# Fitting a nanobody to the helices of a tetratricopeptide repeat protein

A surface built from helices poses a problem of both shape and chemistry. Its backbone hydrogen bonds are largely satisfied internally, so a partner must mostly recognize side chains, covering nonpolar ones without stranding polar groups away from water. The site considered here, on a tetratricopeptide repeat protein from Cyanophyceae, mixes leucines, alanines and tyrosines with charged residues. The binder is a 120-residue nanobody.

Target sequence: MSQQLPSITLQTSTAQMALSLLESGNYHQALQVFQQVADRDRTLDDSVNQAVCLLHLDQPEAALEICNQTLELSAAHPQAWLFKGVALYRLGQYDEAYACYAQAAAIADQQTPHPTQRPWARCWQALKTVTKRFSA

Starting nanobody: QVKLQQSGGGLVQPGGSLRLSCAASESIIENNIVGWYRQAPGNQRELVATIPPGGRTYYADSVKGRFTISRDNAKNTVYLQMNNLEPGDTAVYYCNLIDMARIAPVQFYWGQGTQVTVSS

The two are predicted to dock like this:
Amino acid sequence: MSQQLPSITLQTSTAQMALSLLESGNYHQALQVFQQVADRDRTLDDSVNQAVCLLHLDQPEAALEICNQTLELSAAHPQAWLFKGVALYRLGQYDEAYACYAQAAAIADQQTPHPTQRPWARCWQALKTVTKRFSA
Amino acid sequence: QVKLQQSGGGLVQPGGSLRLSCAASESIIENNIVGWYRQAPGNQRELVATIPPGGRTYYADSVKGRFTISRDNAKNTVYLQMNNLEPGDTAVYYCNLIDMARIAPVQFYWGQGTQVTVSS
Repeated sequence: MSQQLPSITLQTSTAQMALSLLESGNYHQALQVFQQVADRDRTLDDSVNQAVCLLHLDQPEAALEICNQTLELSAAHPQAWLFKGVALYRLGQYDEAYACYAQAAAIADQQTPHPTQRPWARCWQALKTVTKRFSA
Repeated sequence: QVKLQQSGGGLVQPGGSLRLSCAASESIIENNIVGWYRQAPGNQRELVATIPPGGRTYYADSVKGRFTISRDNAKNTVYLQMNNLEPGDTAVYYCNLIDMARIAPVQFYWGQGTQVTVSS
């Protein structure tokens, strides 16, 4: 039986409430609220955040299953790859975990606007040059 | 908001050694996934070494026995010691931190990159 949620006075979705609980470290309560998100309202991020709750609650098998399901829907979801890797690591499947971390990082790098924002990246490099330390 | 500042790198002869450093702007190294990646021209970025929290280190097969990843939590810095360097190690090296404690959104942090060139 789920615990009664705090009073909701404004348009706060169930998923936003679960995310707020997760961000405050209330993992068990966050998980319960994530499980109440209606399928029609559930995003891939909601599923990944539910997996994160499960990982904090030492349920890596359940987290892995959710991450795999998320990746079947979108293979370009870097957080799903990341937390699949975390789950695999806790299950002792280290080589596959490291492959997942690398995939998450590669996808996140591809989604960074570096290629289409080369003038922006050059500006960042110029600012970094002012404070950059050179090896002797 | 977390910044990863890399140092080290440069030009070295085959068989030489270099040590790369990656300092985080916050006290965040100890409990998160940190690693080193490299990218040679025309190639995808590849994982070189990683050290998860309390975990066993990982090394790509091509660098095992030659490279050592380590961290100094007091200095909030991760290192890559590269020994017996080969021309195939020539690449831009990036440190990476994946923040496991901060959720929504998950935070991925990259260092600025440093060139390592191994040539005769």

All structures and effects on binding described here are computed predictions, not laboratory measurements. Numbering runs sequentially along each chain and follows no antibody convention. Each trial modifies the template, meaning the best design so far.

## Trial 1: T57D

Introduced into the template, T57D produces no net change in predicted binding. In CDR2, T57 only grazes target Y98, and aspartate makes no lasting contact, although binder P52 now reaches that tyrosine. Such a peripheral position can probably keep a charge in water. The template stays as it is.

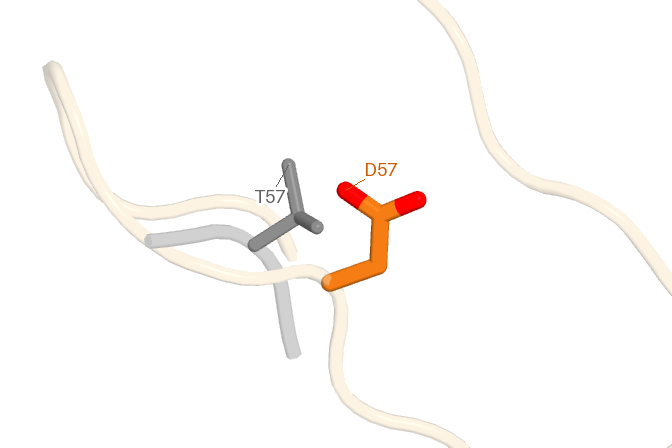
T57D, with the old side chain in gray and the new in orange; target residues, blue in other close-ups, are too distant to be drawn. Dashes in these pictures mark polar contacts in a single prediction; the text counts only contacts that most of the models share.

## Trial 2: Y58R and I103L

With Y58R and I103L, the binder is predicted to hold the target less firmly. In the template, Y58 lies against target Y98, while I103 in CDR3 meets target L22 and V52. The variant cannot be placed reliably and is dropped. Either the exchange of a ring for a charge or the altered branching could disturb nonpolar packing.

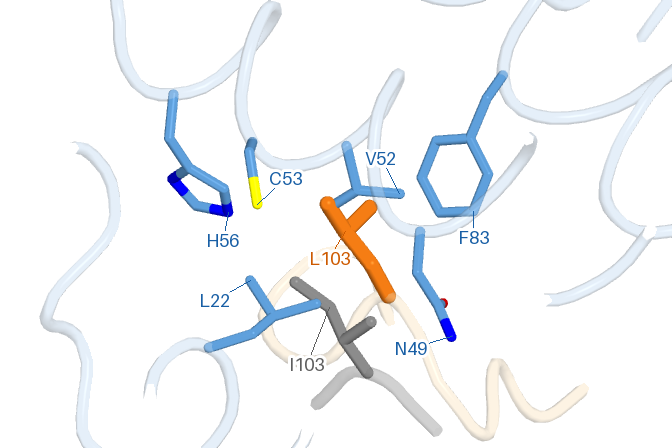
I103L laid onto the template's pose, near target L22, V52, H56 and F83.

## Trial 3: Y58I and I98W

The Y58I/I98W variant performs on par with the template in modelled binding. Binder I58 retains target Y98 and adds Y89. In CDR3, W98 keeps the isoleucine's contact with target L82 and extends to target A104 and A108.

The pose shifts, however. Binder L47 gains a backbone hydrogen bond to target Y98, while binder R56 loses its own. Binder T50 also leaves that tyrosine, and binder F108 leaves target L82. Gains and losses appear to cancel, and neither substitution is kept.

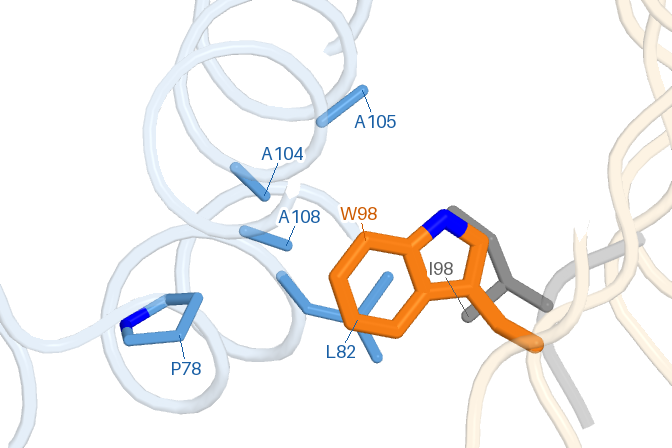
I98W beside target P78, L82, A104, A105 and A108.

## Trial 4: P52T and F108Y

Predicted affinity after P52T and F108Y is reduced. Binder P52 originally rests on target Y89, and binder F108 covers a nonpolar patch formed by target P78, L82, A104 and A108. Both substitutions bring in a hydroxyl, which may be costly to bury, but their effects cannot be separated and no dependable pose emerges. The template stands.

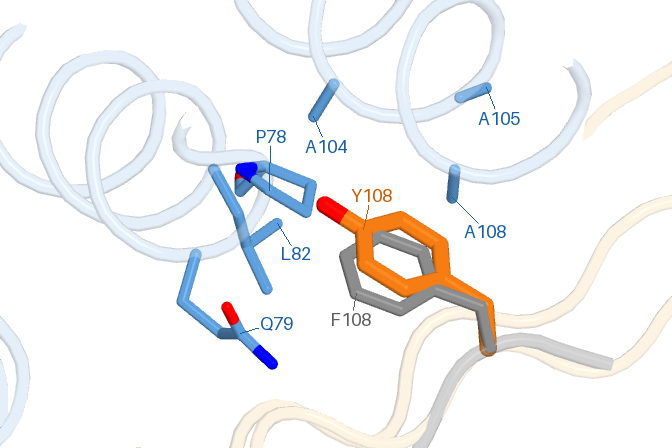
F108Y laid onto the template's pose, near target P78, L82, A104 and A108.

## Trial 5: P105Q and F108K

Together, P105Q and F108K weaken predicted binding and are discarded. Binder P105 merely brushes target Q79, whereas binder F108 occupies the nonpolar patch. The new contacts are uncertain. Lysine would bring a charge to side chains that cannot compensate it, and removing proline may also change the loop's shape.

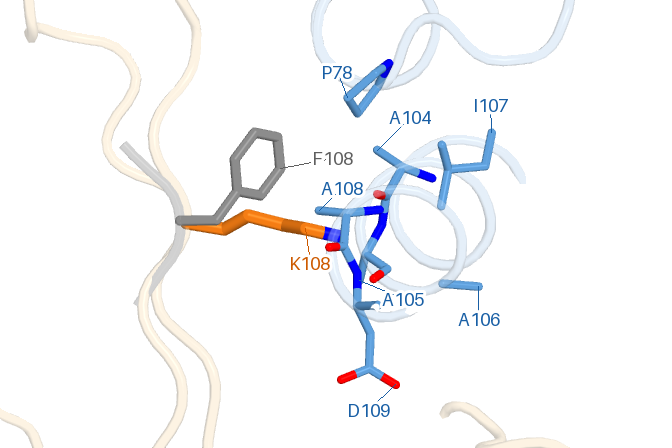
F108K overlaid on the template's pose, with target P78 and A104 through D109.

## Trial 6: A104F and F108L

The A104F/F108L variant is computed to be affinity-lowering, and it is set aside without a trustworthy pose. Binder A104 sits against target L19, where a phenyl ring may not fit. Leucine at binder position 108 remains hydrophobic but lacks phenylalanine's broad face. Either change of shape could be responsible.

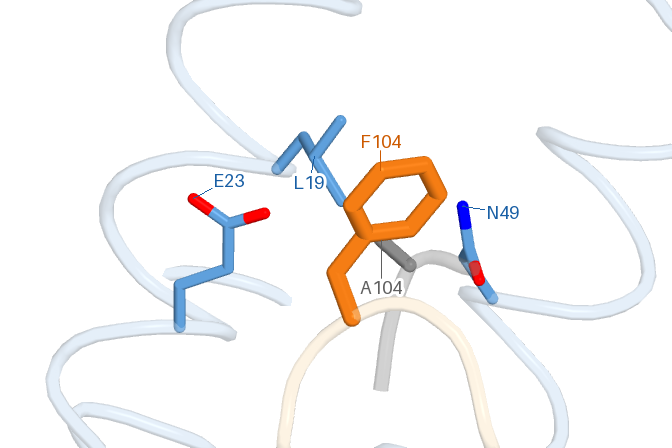
A104F overlaid on the template's pose, near target L19, E23 and N49.

## Trial 7: F108N

Introduced alone into the template, F108N produces a predicted loss in binding. The ring that spans target P78, L82, A104 and A108 gives way to a small amide, and the binder's placement becomes uncertain. This loss belongs to position 108, plausibly because asparagine covers less surface and is harder to remove from water. Phenylalanine stays.

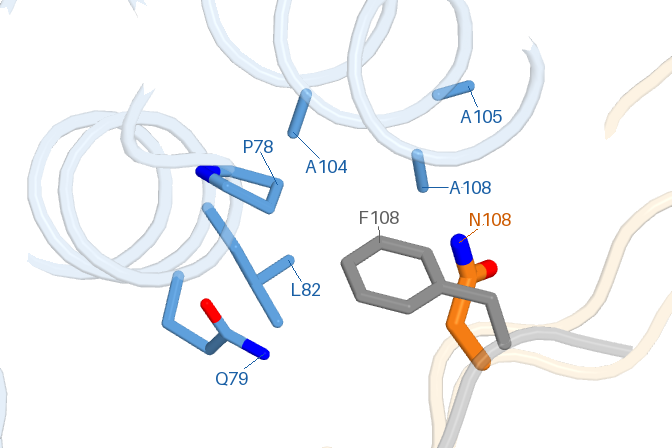
F108N with target P78, Q79, L82, A104, A105 and A108.

## Trial 8: I33T and F108Q

With I33T and F108Q, the binder is expected to grip the target less firmly. In CDR1, I33 normally leans on target Y101, so both substitutions make a hydrophobic contact more polar. The result resembles that of F108N, although with no reliable pose and two changes, neither can take the blame alone. The template is retained.

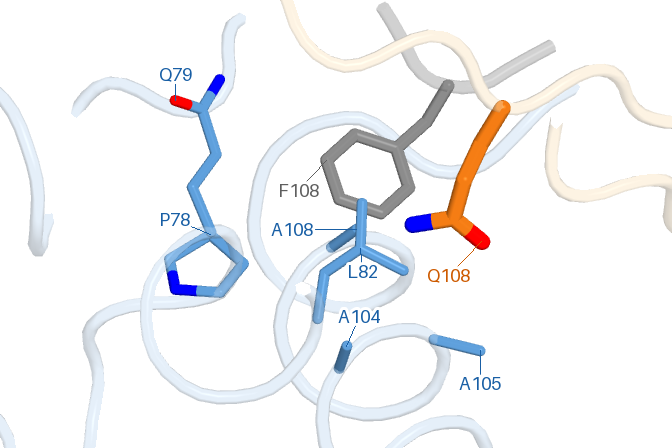
F108Q near target P78, L82, A104 and A108.

## Trial 9: P105G and F108Y

The P105G/F108Y variant performs better than the template in predicted binding and replaces it. Glycine gives up proline's faint contact with target Q79. In a shifted pose, binder Y108 lies over target A104, A105 and A108, without phenylalanine's contacts to P78 and L82. Binder P52 gains target Y98, and framework Y37 loses target A105.

Small alanine side chains leave room for a flat ring to approach a helix. Since F108Y fares worse alongside P52T, context evidently matters. Glycine may let the loop settle around the tyrosine, but neither substitution is tested alone.

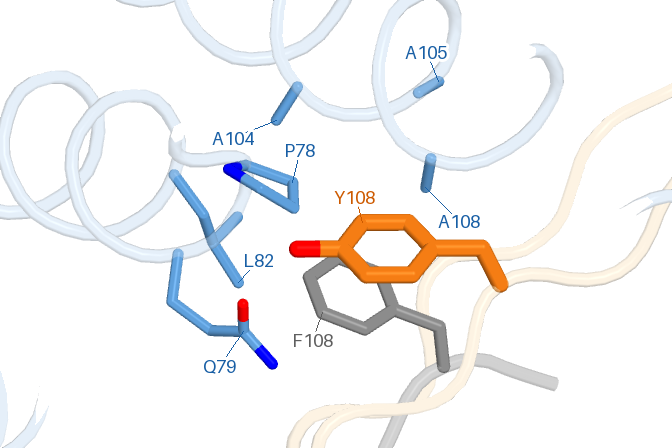
F108Y with target P78, Q79, L82, A104, A105 and A108.

## Trial 10: R56F and I103Y

Computed affinity after R56F and I103Y is sharply reduced, and neither is kept. In the template, R56 touches target Y94 and makes a backbone hydrogen bond to target Y98, while binder I103 meets target L22, Y27 and V52. Rigid rings might disrupt either arrangement, but the variant yields no credible pose to show how.

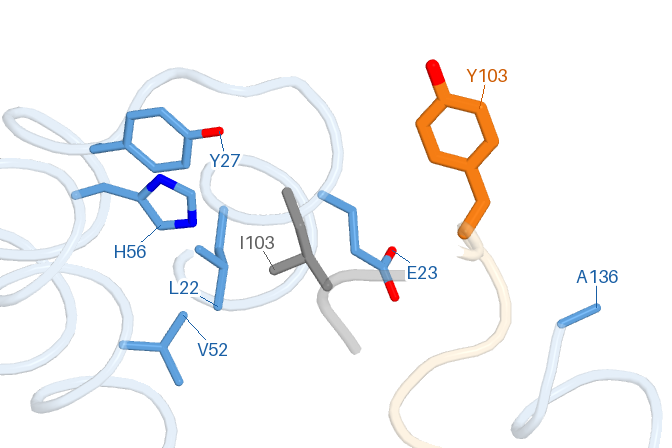
I103Y laid onto the template's pose, near target L22, E23, Y27, V52 and H56.

## Trial 11: Y58R

Y58R weakens predicted binding and is rejected. It removes the ring that lies against target Y98, and the new geometry is unresolved. Isoleucine is tolerated here alongside I98W, whereas both arginine variants lose ground. The position therefore seems to need an uncharged packing surface, though not necessarily an aromatic one.

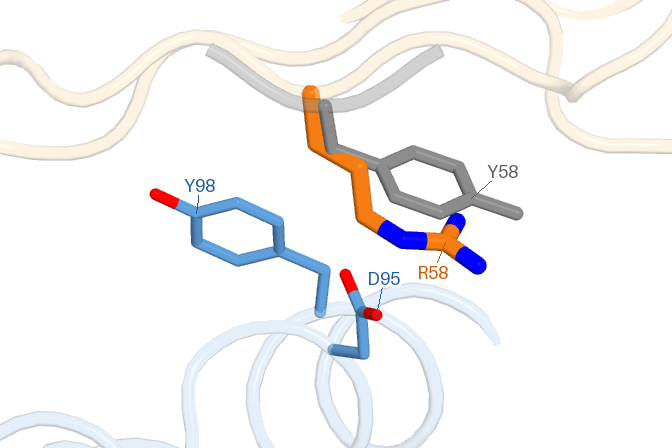
Y58R beside target D95 and Y98.

## Trial 12: I103W and G105D

The I103W/G105D variant is modelled as affinity-enhancing and becomes the template. Binder W103 keeps target V52 and exchanges L22 and Y27 for target L55, H56, F83 and V86. Binder D105, like the glycine before it, has no stable partner on the target.

The broad indole plausibly bridges neighboring helices better than isoleucine does. An aromatic ring is no guarantee, given the I103Y/R56F result, and aspartate may also contribute through loop conformation.

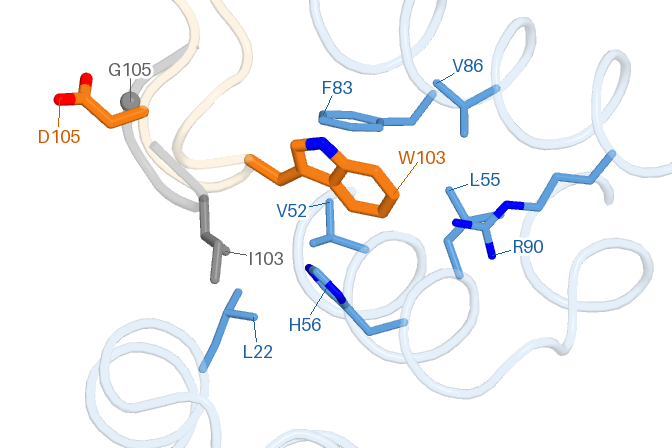
I103W and G105D with target L22, V52, L55, H56, F83, V86 and R90.

## Trial 13: T57V and V106G

Introduced into the template, T57V and V106G produce a large loss in predicted binding. Binder T57 hardly reaches target Y98, but binder V106 nestles among target Q79, L82 and F83. Glycine would empty that space and loosen the loop, making it the likelier, though unproven, cause. The variant has no well-defined pose and is dropped.

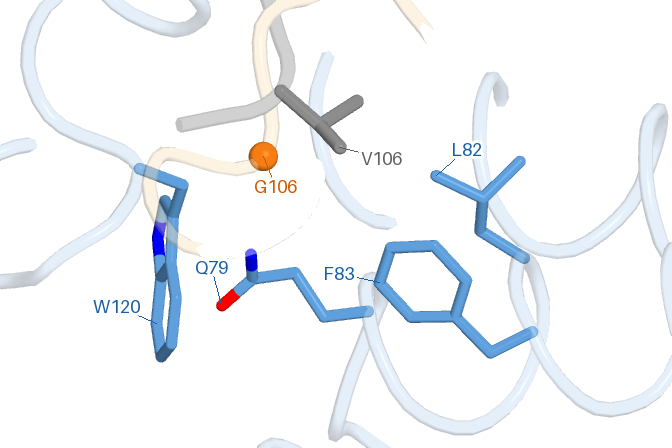
V106G with target Q79, L82, F83 and W120.

## Trial 14: P52T and I98P

With P52T and I98P, the binder is predicted to hold the target far less firmly, so the template stands. Binder P52 ordinarily contacts target Y89 and Y98, and binder I98 contacts target L82 and Y101. The variant adopts a different pose, in which T52 meets target F134 and P98 has no persistent contact. Proline may distort the base of CDR3, although P52T, present in an earlier loss, is also suspect.

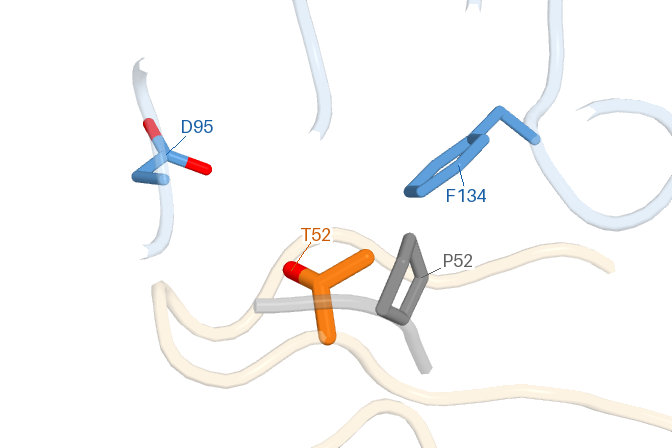
P52T, with the old binder laid onto the new pose, near target D95 and F134.

## Trial 15: A104S

The A104S variant performs better than the template in predicted binding and is carried forward. Binder A104 only skims target L19, L22, E23 and N49. Serine rests against target E23 and forms a hydrogen bond with it. A small hydroxyl donor appears to suit this spot by engaging the glutamate with little added bulk.

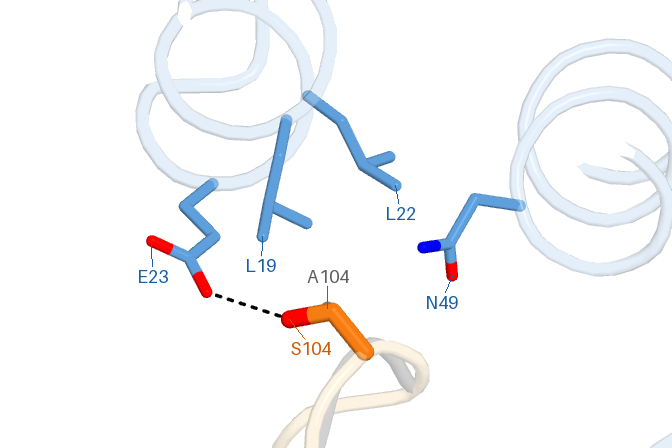
A104S near target L19, L22, E23 and N49.

## What the target wants from a binder

The best design carries I103W, A104S, P105D and F108Y, all in CDR3. It is predicted to bind far better than the starting nanobody, with a confidently modelled interface.

Final sequence: QVKLQQSGGGLVQPGGSLRLSCAASESIIENNIVGWYRQAPGNQRELVATIPPGGRTYYADSVKGRFTISRDNAKNTVYLQMNNLEPGDTAVYYCNLIDMARWSDVQYYWGQGTQVTVSS

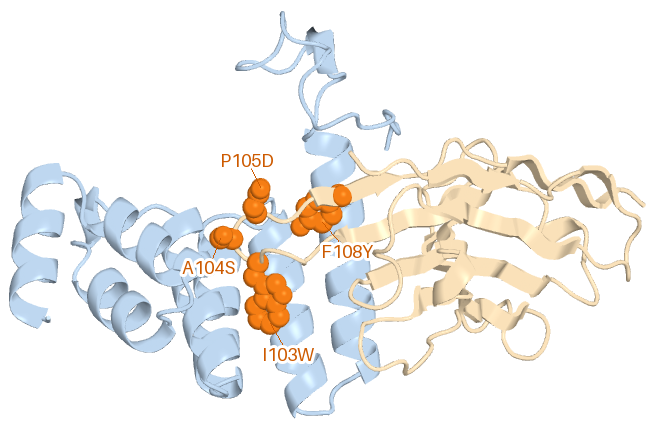
The final complex, with the target in pale blue, the binder in pale orange and side chains that differ from the start as orange spheres.

The predictions favor a largely hydrophobic CDR3. Binder W103 spans target V52, L55, H56 and F83, while binder I98, M100 and V106 gather around target L82. An aromatic ring at binder position 108 covers target P78 and the nearby alanines. Polar groups are favored where they have a partner: target E23 receives a hydrogen bond from binder S104 and a salt bridge from binder R102. Binder positions 57 and 105, with little contact, tolerate aspartate.

Outside CDR3, the predictions favor keeping binder I33, T50, P52, R56 and Y58 against the target's tyrosines, with framework Y37 and W110 on its alanines. They argue against arginine at binder position 58 and a small polar residue at 108. Paired substitutions also cast doubt on other nonaromatic residues at 108, threonine at 52, proline at 98 and glycine at 106.